# Changes to a minibinder along a strand of an FeS cluster biogenesis protein

The starting design was a 74-residue minibinder, modelled against an FeS cluster biogenesis domain-containing protein from the Parcubacteria group.

Target sequence: MTFFVADDAFDYIVEARNNAGKQHCDYMRVYIREDVKSCCGPAYGFEFAEYSEPQDYYLPFEKRGVGILRVLIDPKWKDILNNVEIVLVDMPMVPMGKGLKIKNPNVRSKCACGN

Starting binder sequence: QNARALAGAGVDMRNVEYLEIEILSREGDRVTFRINISMRLDDGRRFSVLEDVPYEEITHPEIRARAEAELAAQ

A model of the two together, with the target as the first chain:
Amino acid sequence: MTFFVADDAFDYIVEARNNAGKQHCDYMRVYIREDVKSCCGPAYGFEFAEYSEPQDYYLPFEKRGVGILRVLIDPKWKDILNNVEIVLVDMPMVPMGKGLKIKNPNVRSKCACGN
Amino acid sequence: QNARALAGAGVDMRNVEYLEIEILSREGDRVTFRINISMRLDDGRRFSVLEDVPYEEITHPEIRARAEAELAAQ
């Protein structure tokens, strides 16, 4: 299983963890939101976590001078989350002006909405 | 290009930022390792790979040496 993180997204995630007072959380869980239906592909979630589970797929990242990011993936999402990239995008409607997005090569590009 | 097996060694160790190898299972003489590696790409992106690899399929010299050291630590 392979997982990508853009350089600026990495910095953003580490800073977001610090700003949330979650420096003790060594892990970030990435998952599919089962409570959300979307006509344009999966809805994704990000959650800082202090602990892993024994069955979790563990995907570490390290950037010198910035920190460590330990991504956790539930094995049931292995195929759909394989080769995804976390990227940082502009979100002018939020206070930070930026947010995270998943680029997923395993799903088609967004549908022409309404179907 | 994540299709290269870690065992087949498309990995340039100079770009490796994280490497962890653990024994996943051991059945008689057959040992399977779980290999976690993260690397920096030239465009600034990072990727992390997790593979479960039988010992006999590990051909990268430095990764194989690490796997052998893990066995000796048991």

The binder's third strand lay alongside the target's N-terminal strand, with backbone hydrogen bonds joining binder R46, S48 and L50 to target V5, F3 and M1. Their side chains reached a second target strand, running from Y57 to K63. Binder L41 and F47 rested on target F4, while binder Y18 and N36 met target P60. Salt bridges linked binder R45 to target E85 and binder R46 to target D7.

Nothing was measured in a laboratory: all structures were predicted, and each effect was judged by a computed interface score. Every variant was built on the best design so far and compared with it.

## N2D+L50R

N2D+L50R scored below the starting design. Binder N2, in a loop, had hydrogen-bonded to target T2, and L50 had packed against target Y57. Both became charged, and the variant could not be placed reliably on the target, so neither change could be blamed individually.

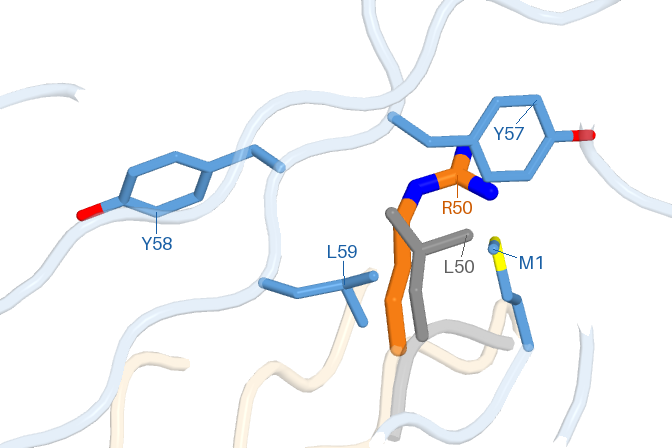
L50R near target M1, Y57, Y58 and L59, with the old side chain gray, the new one orange and target residues blue. Only one of the repeated predictions is pictured each time, with dashes for its possible hydrogen bonds; a bond that most other predictions lack is treated as absent in the text.

## L41N+R46Y

L41N+R46Y was also a predicted loss. Leucine on the binder's second strand had covered target F4, and arginine had reached target D7, F61, E62 and K63. No dependable complex emerged. A polar amide beside F4 or a rigid ring in place of the flexible arginine could each have been responsible.

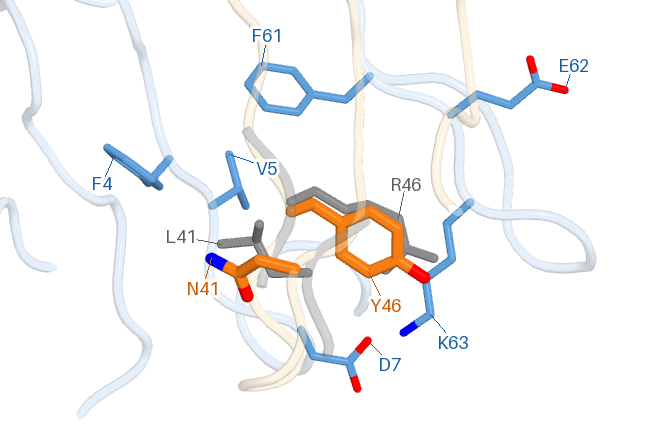
R46Y and L41N with target F4, V5, D7, F61, E62 and K63.

## V49L

V49L left the score about the same. Valine on the binder's third strand had only grazed target M1, T2 and L59. The longer leucine packed against T2, but binder N2 lost its hydrogen bond to that residue. The starting design was retained.

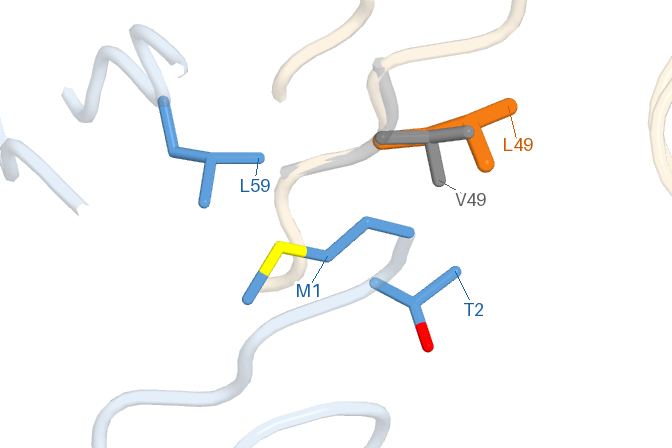
V49L beside target M1, T2 and L59.

## R46K

With R46K, computed binding went down. Arginine had formed a salt bridge with target D7 and lain against F61, though it also sat near the like charge of target K63. Lysine preserved the charge with a shorter reach, yet in this background the binder's position became uncertain, leaving no contacts to explain the loss.

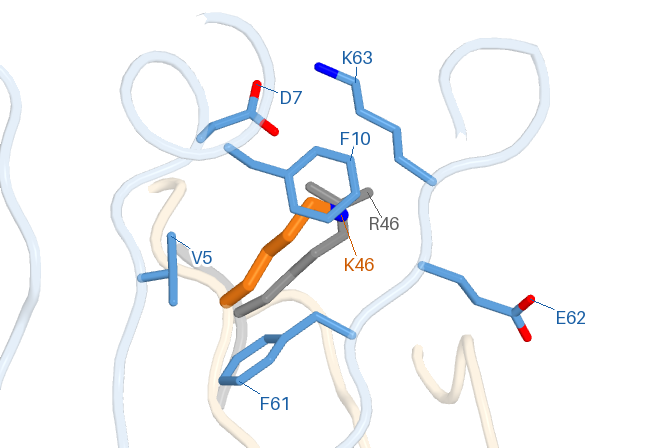
R46K among target V5, D7, F61, E62 and K63.

## G44N+L50I

The modelled interface improved with G44N+L50I. Binder G44, in the loop before the third strand, had scarcely reached target D7; asparagine made a backbone-to-backbone hydrogen bond with it. I50 kept leucine's contacts with target M1 and Y57 and added packing on L59. Both ends of the strand thus appeared better secured, although the credit could not be divided.

The hydrogen bond from binder N2 to target T2 and the salt bridge from binder R45 to target E85 disappeared. This variant became the best design so far.

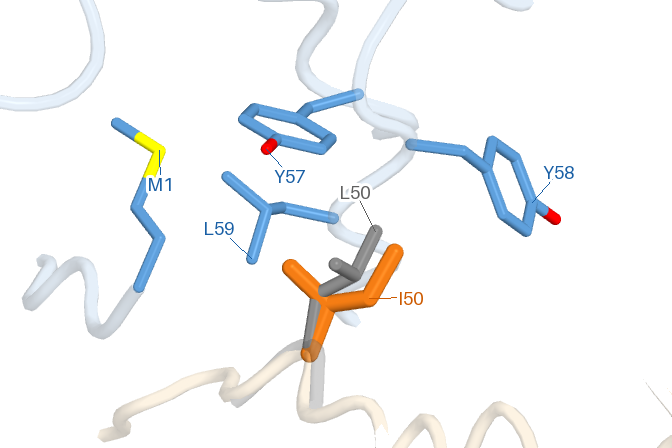
L50I next to target M1, Y57, Y58 and L59.

## L41I+R46L

L41I+R46L scored far below the new best design, and its placement was unreliable. Isoleucine altered the shape of the side chain that had rested on target F4, while leucine removed the positive charge facing target D7. Either might have mattered.

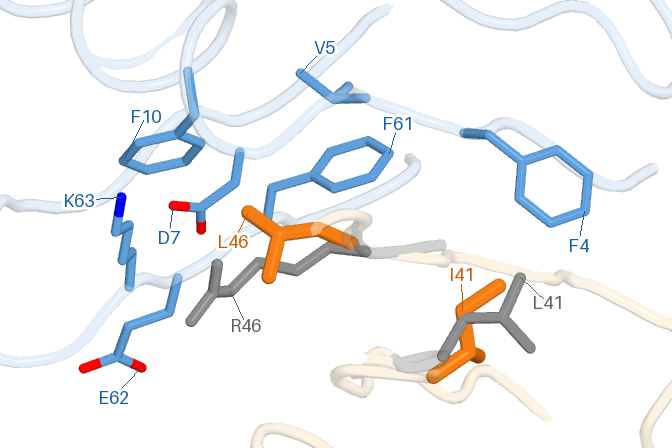
R46L and L41I with target F4, V5, D7, F61, E62 and K63.

## R34I+S48V

R34I+S48V brought a large predicted loss, with no trustworthy arrangement of the chains. Binder R34, on the second strand, had only brushed target Y57. S48 was central, pairing with target F3, packing on L59 and F61, and hydrogen-bonding to the backbone of P60. A branched valine may have crowded that spot, but it was not tested alone.

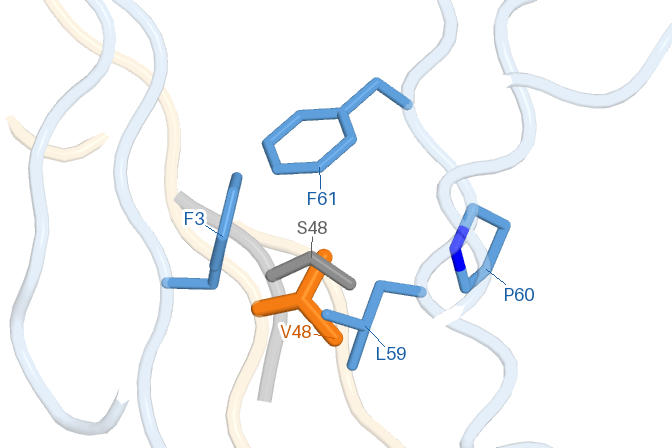
S48V with target F3, L59, P60 and F61.

## R45T

R45T was inferior by the score. In the best design so far, binder R45 lay against target E85 without a salt bridge. The shorter threonine packed on target F4 instead. The result suggested that a long, positive side chain near the acidic E85 was useful even without a formal ion pair.

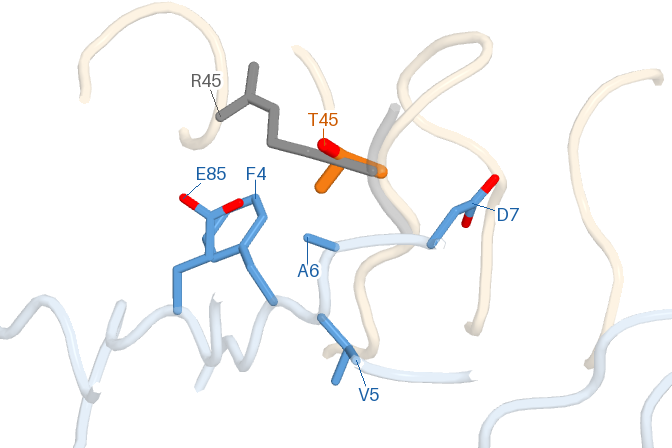
R45T near target F4, D7 and E85.

## R46I

Computed binding fell sharply with R46I, and the binder had no well-defined position. A short, branched hydrocarbon could not reproduce arginine's salt bridge to target D7. Because this change stood alone, it showed that isoleucine suited the site poorly, perhaps because the surroundings mixed the ring of target F61 with polar groups.

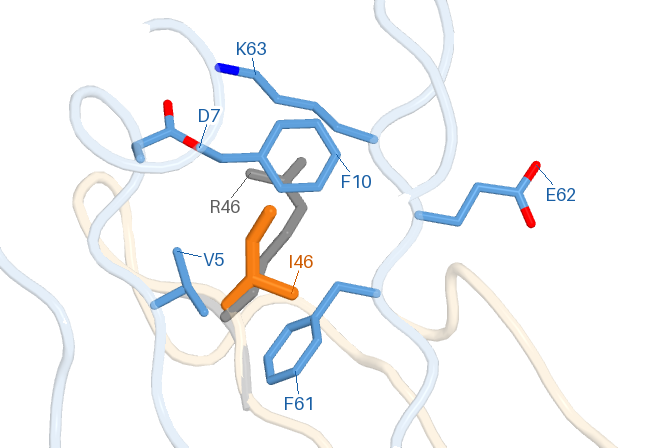
R46I among target V5, D7, F61, E62 and K63.

## N36S+I50M

The modelled interface deteriorated with N36S+I50M. Binder N36, on the second strand, had hydrogen-bonded to the backbone of target Y58, and I50 had packed on Y57 and L59. Serine offered less reach and methionine more flexibility, but the complex was too uncertain to reveal which mattered.

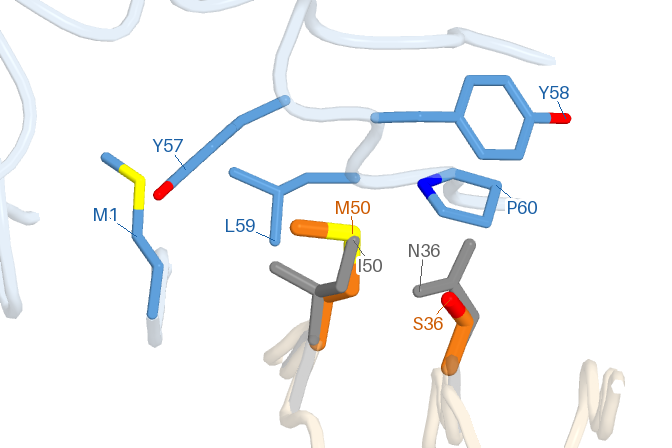
I50M and N36S with target M1 and Y57 through P60.

## N44S+R45Q

N44S+R45Q was far inferior by the score and yielded no reliable complex. Binder N44 had bonded to the backbone of target D7, and R45 had touched target E85. Asparagine adopts turn conformations more readily than serine, and glutamine lacks arginine's charge, so both changes were plausible causes.

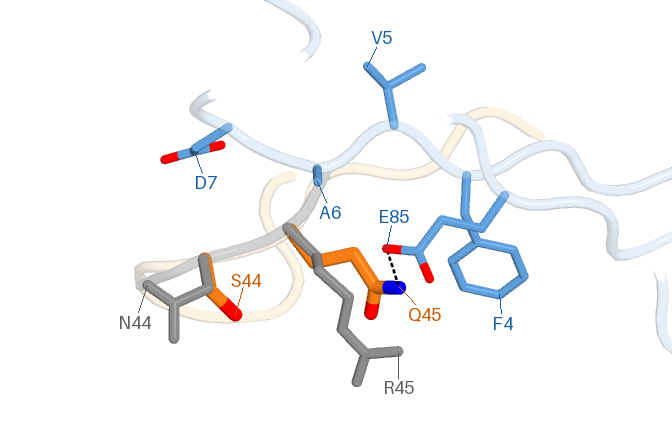
R45Q and N44S near target F4, D7 and E85.

## E20S+I50K

E20S+I50K scored below the best design so far. Binder E20, on the first strand, had made only glancing contact with target Y58, and serine made no consistent contact. K50 kept the backbone bond to target M1 and the packing on Y57, but lost L59.

Binder N36 traded its hydrogen bond to target Y58 for packing on P60, and binder E51 lost its bond to the backbone of target M1. Lysine probably fitted this hydrophobic patch less well, though E20S may have contributed.

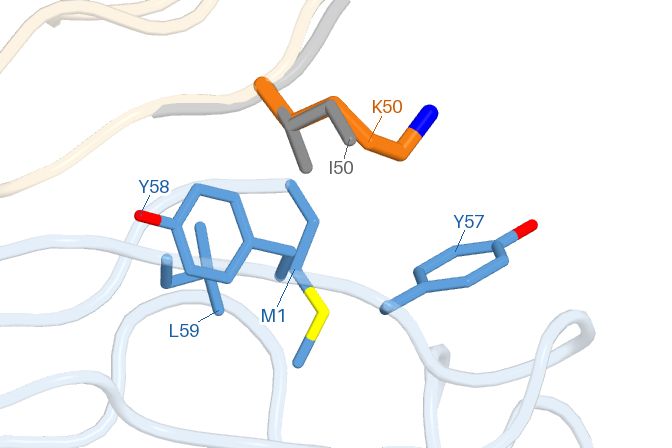
I50K beside target M1, Y57, Y58 and L59.

## F47V

F47V produced a predicted gain and was carried forward. Phenylalanine on the binder's third strand had packed on target T2 and F4; valine touched only F4. Meanwhile, binder R45 regained its salt bridge with target E85. The compact, strand-favoring valine may have let its neighbors settle better, outweighing the lost contact.

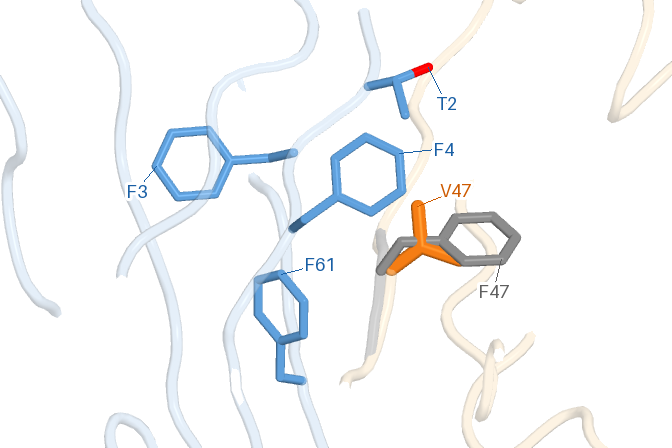
F47V with target T2, F3, F4 and F61.

## S48A

Computed binding went up again with S48A, which became the best design so far. Alanine gave up serine's hydrogen bond to the backbone of target P60 but kept the pairing with F3 and the packing on L59 and F61. Binder R46 gained a hydrogen bond to the backbone of target E62, and R45 added packing on E85. A methyl group apparently suited this nonpolar spot better than a hydroxyl, even one with a bonding partner.

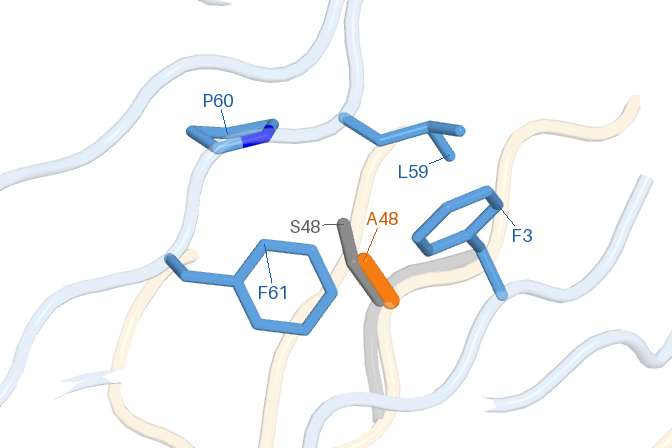
S48A with target F3, L59, P60 and F61.

## S38T

S38T made no appreciable difference to the score and was not kept. On the binder's second strand, threonine preserved serine's hydrogen bond to the backbone of target P60 and added packing on P60 and F61. Binder R46 was no longer close to the like charge of target K63, but R45 lost its packing on E85.

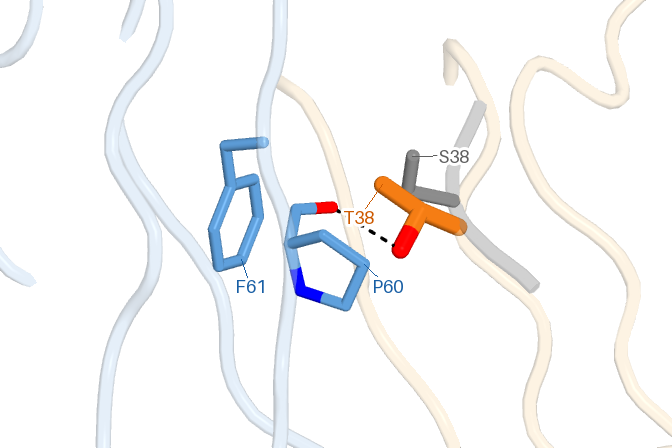
S38T beside target P60 and F61.

## S38T+R46K

S38T+R46K was superior by the score, and both changes were carried forward. Binder T38 bonded to the backbone of target P60 and packed on F61. K46 retained arginine's backbone pairing with target V5, packing on F61 and hydrogen bond to E62. It lost the salt bridge to D7, but also the contact with the positive K63. Binder Y18 gained packing on target Y58, while R45 lost its packing on E85.

Since S38T alone had been neutral, lysine seemed to tip the balance, perhaps by sitting clear of K63. Yet R46K had been a predicted loss in the starting design, so its benefit evidently depended on T38, the other accumulated changes, or both.

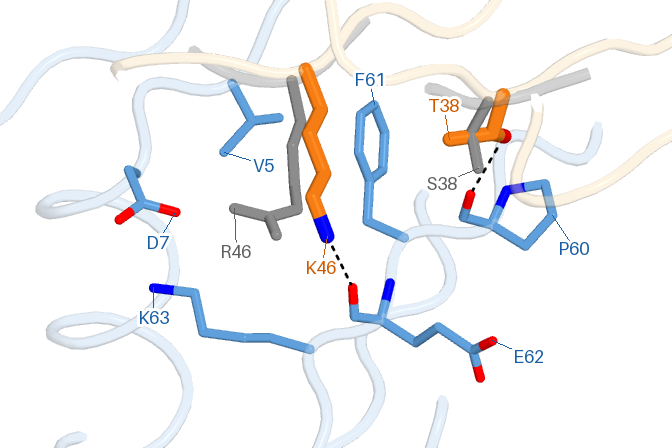
R46K and S38T with target V5, D7 and P60 through K63.

## A48M

With A48M, the modelled interface deteriorated severely, and the binder could no longer be placed with confidence. Alanine had fitted against target L59 and F61 in the middle of the paired strand. Methionine is also nonpolar, so its size was the likely problem: it may have held the backbones apart.

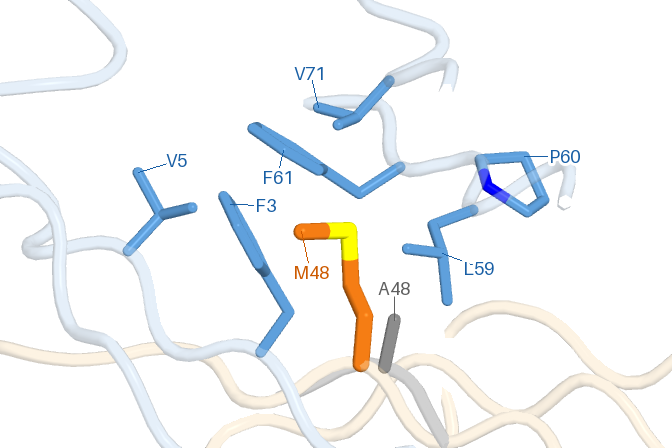
A48M among target F3, V5, L59, P60, F61 and V71.

## G8L+V47F

G8L+V47F scored far below the best design so far. Binder position 8, in a loop, had no consistent target contact as either glycine or leucine. Restoring F47 recovered packing on target T2 alongside F4, but binder R45 lost its packing on F4 and its salt bridge to E85. This mirrored F47V and pointed toward the bulky ring, although leucine might also have disturbed the binder's fold.

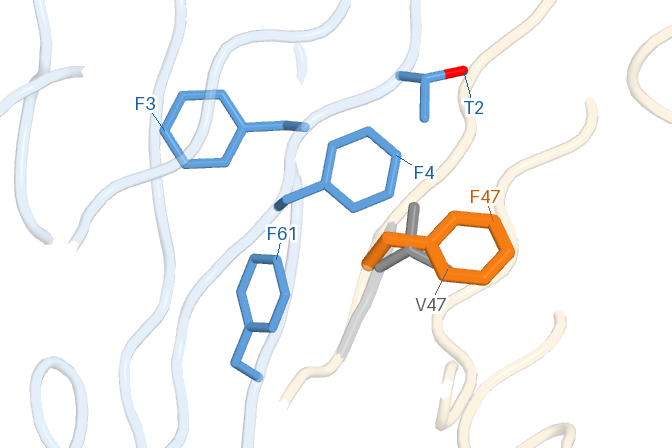
V47F with target T2, F3, F4 and F61.

## The final design

The best design overall carried S38T+G44N+R46K+F47V+S48A+L50I. It scored far above the starting design, and its interface was predicted with confidence.

Final binder sequence: QNARALAGAGVDMRNVEYLEIEILSREGDRVTFRINITMRLDDNRKVAVIEDVPYEEITHPEIRARAEAELAAQ

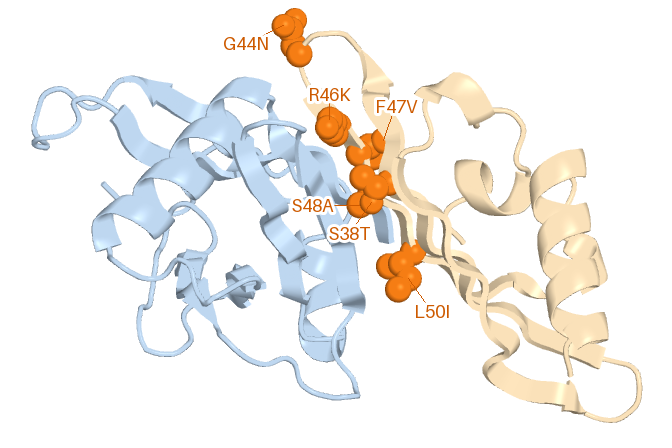
The final complex, with the target pale blue, the binder pale orange and side chains that differ from the start as orange spheres.

## What this target wants from a binder

The predictions favored a binder strand paired with the target's N-terminal strand, with backbone bonds from binder positions 44, 46, 48 and 50 to target D7, V5, F3 and M1. Asparagine at 44 and isoleucine at 50, against target Y57 and L59, were favored as a pair. Position 48 did best with a tiny nonpolar alanine against target L59 and F61. Position 46 suited a long, flexible, positive side chain, with the choice of lysine or arginine depending on the rest of the design.

On the strand's other face, the predictions favored a compact valine at binder 47, joining L41 on target F4, and arginine at 45 reaching target E85. Binder Y18, N36 and T38 supported the interface along target Y58 to F61, with the latter two bonding to its backbone.

The clearest choices to avoid were methionine at binder 48, isoleucine at 46, threonine at 45 and phenylalanine at 47. Charged residues at 50 and changes to L41 also accompanied predicted losses, though only in combination with other changes. Overall, the predictions favored side chains that fitted around the paired backbones over those that simply added contacts.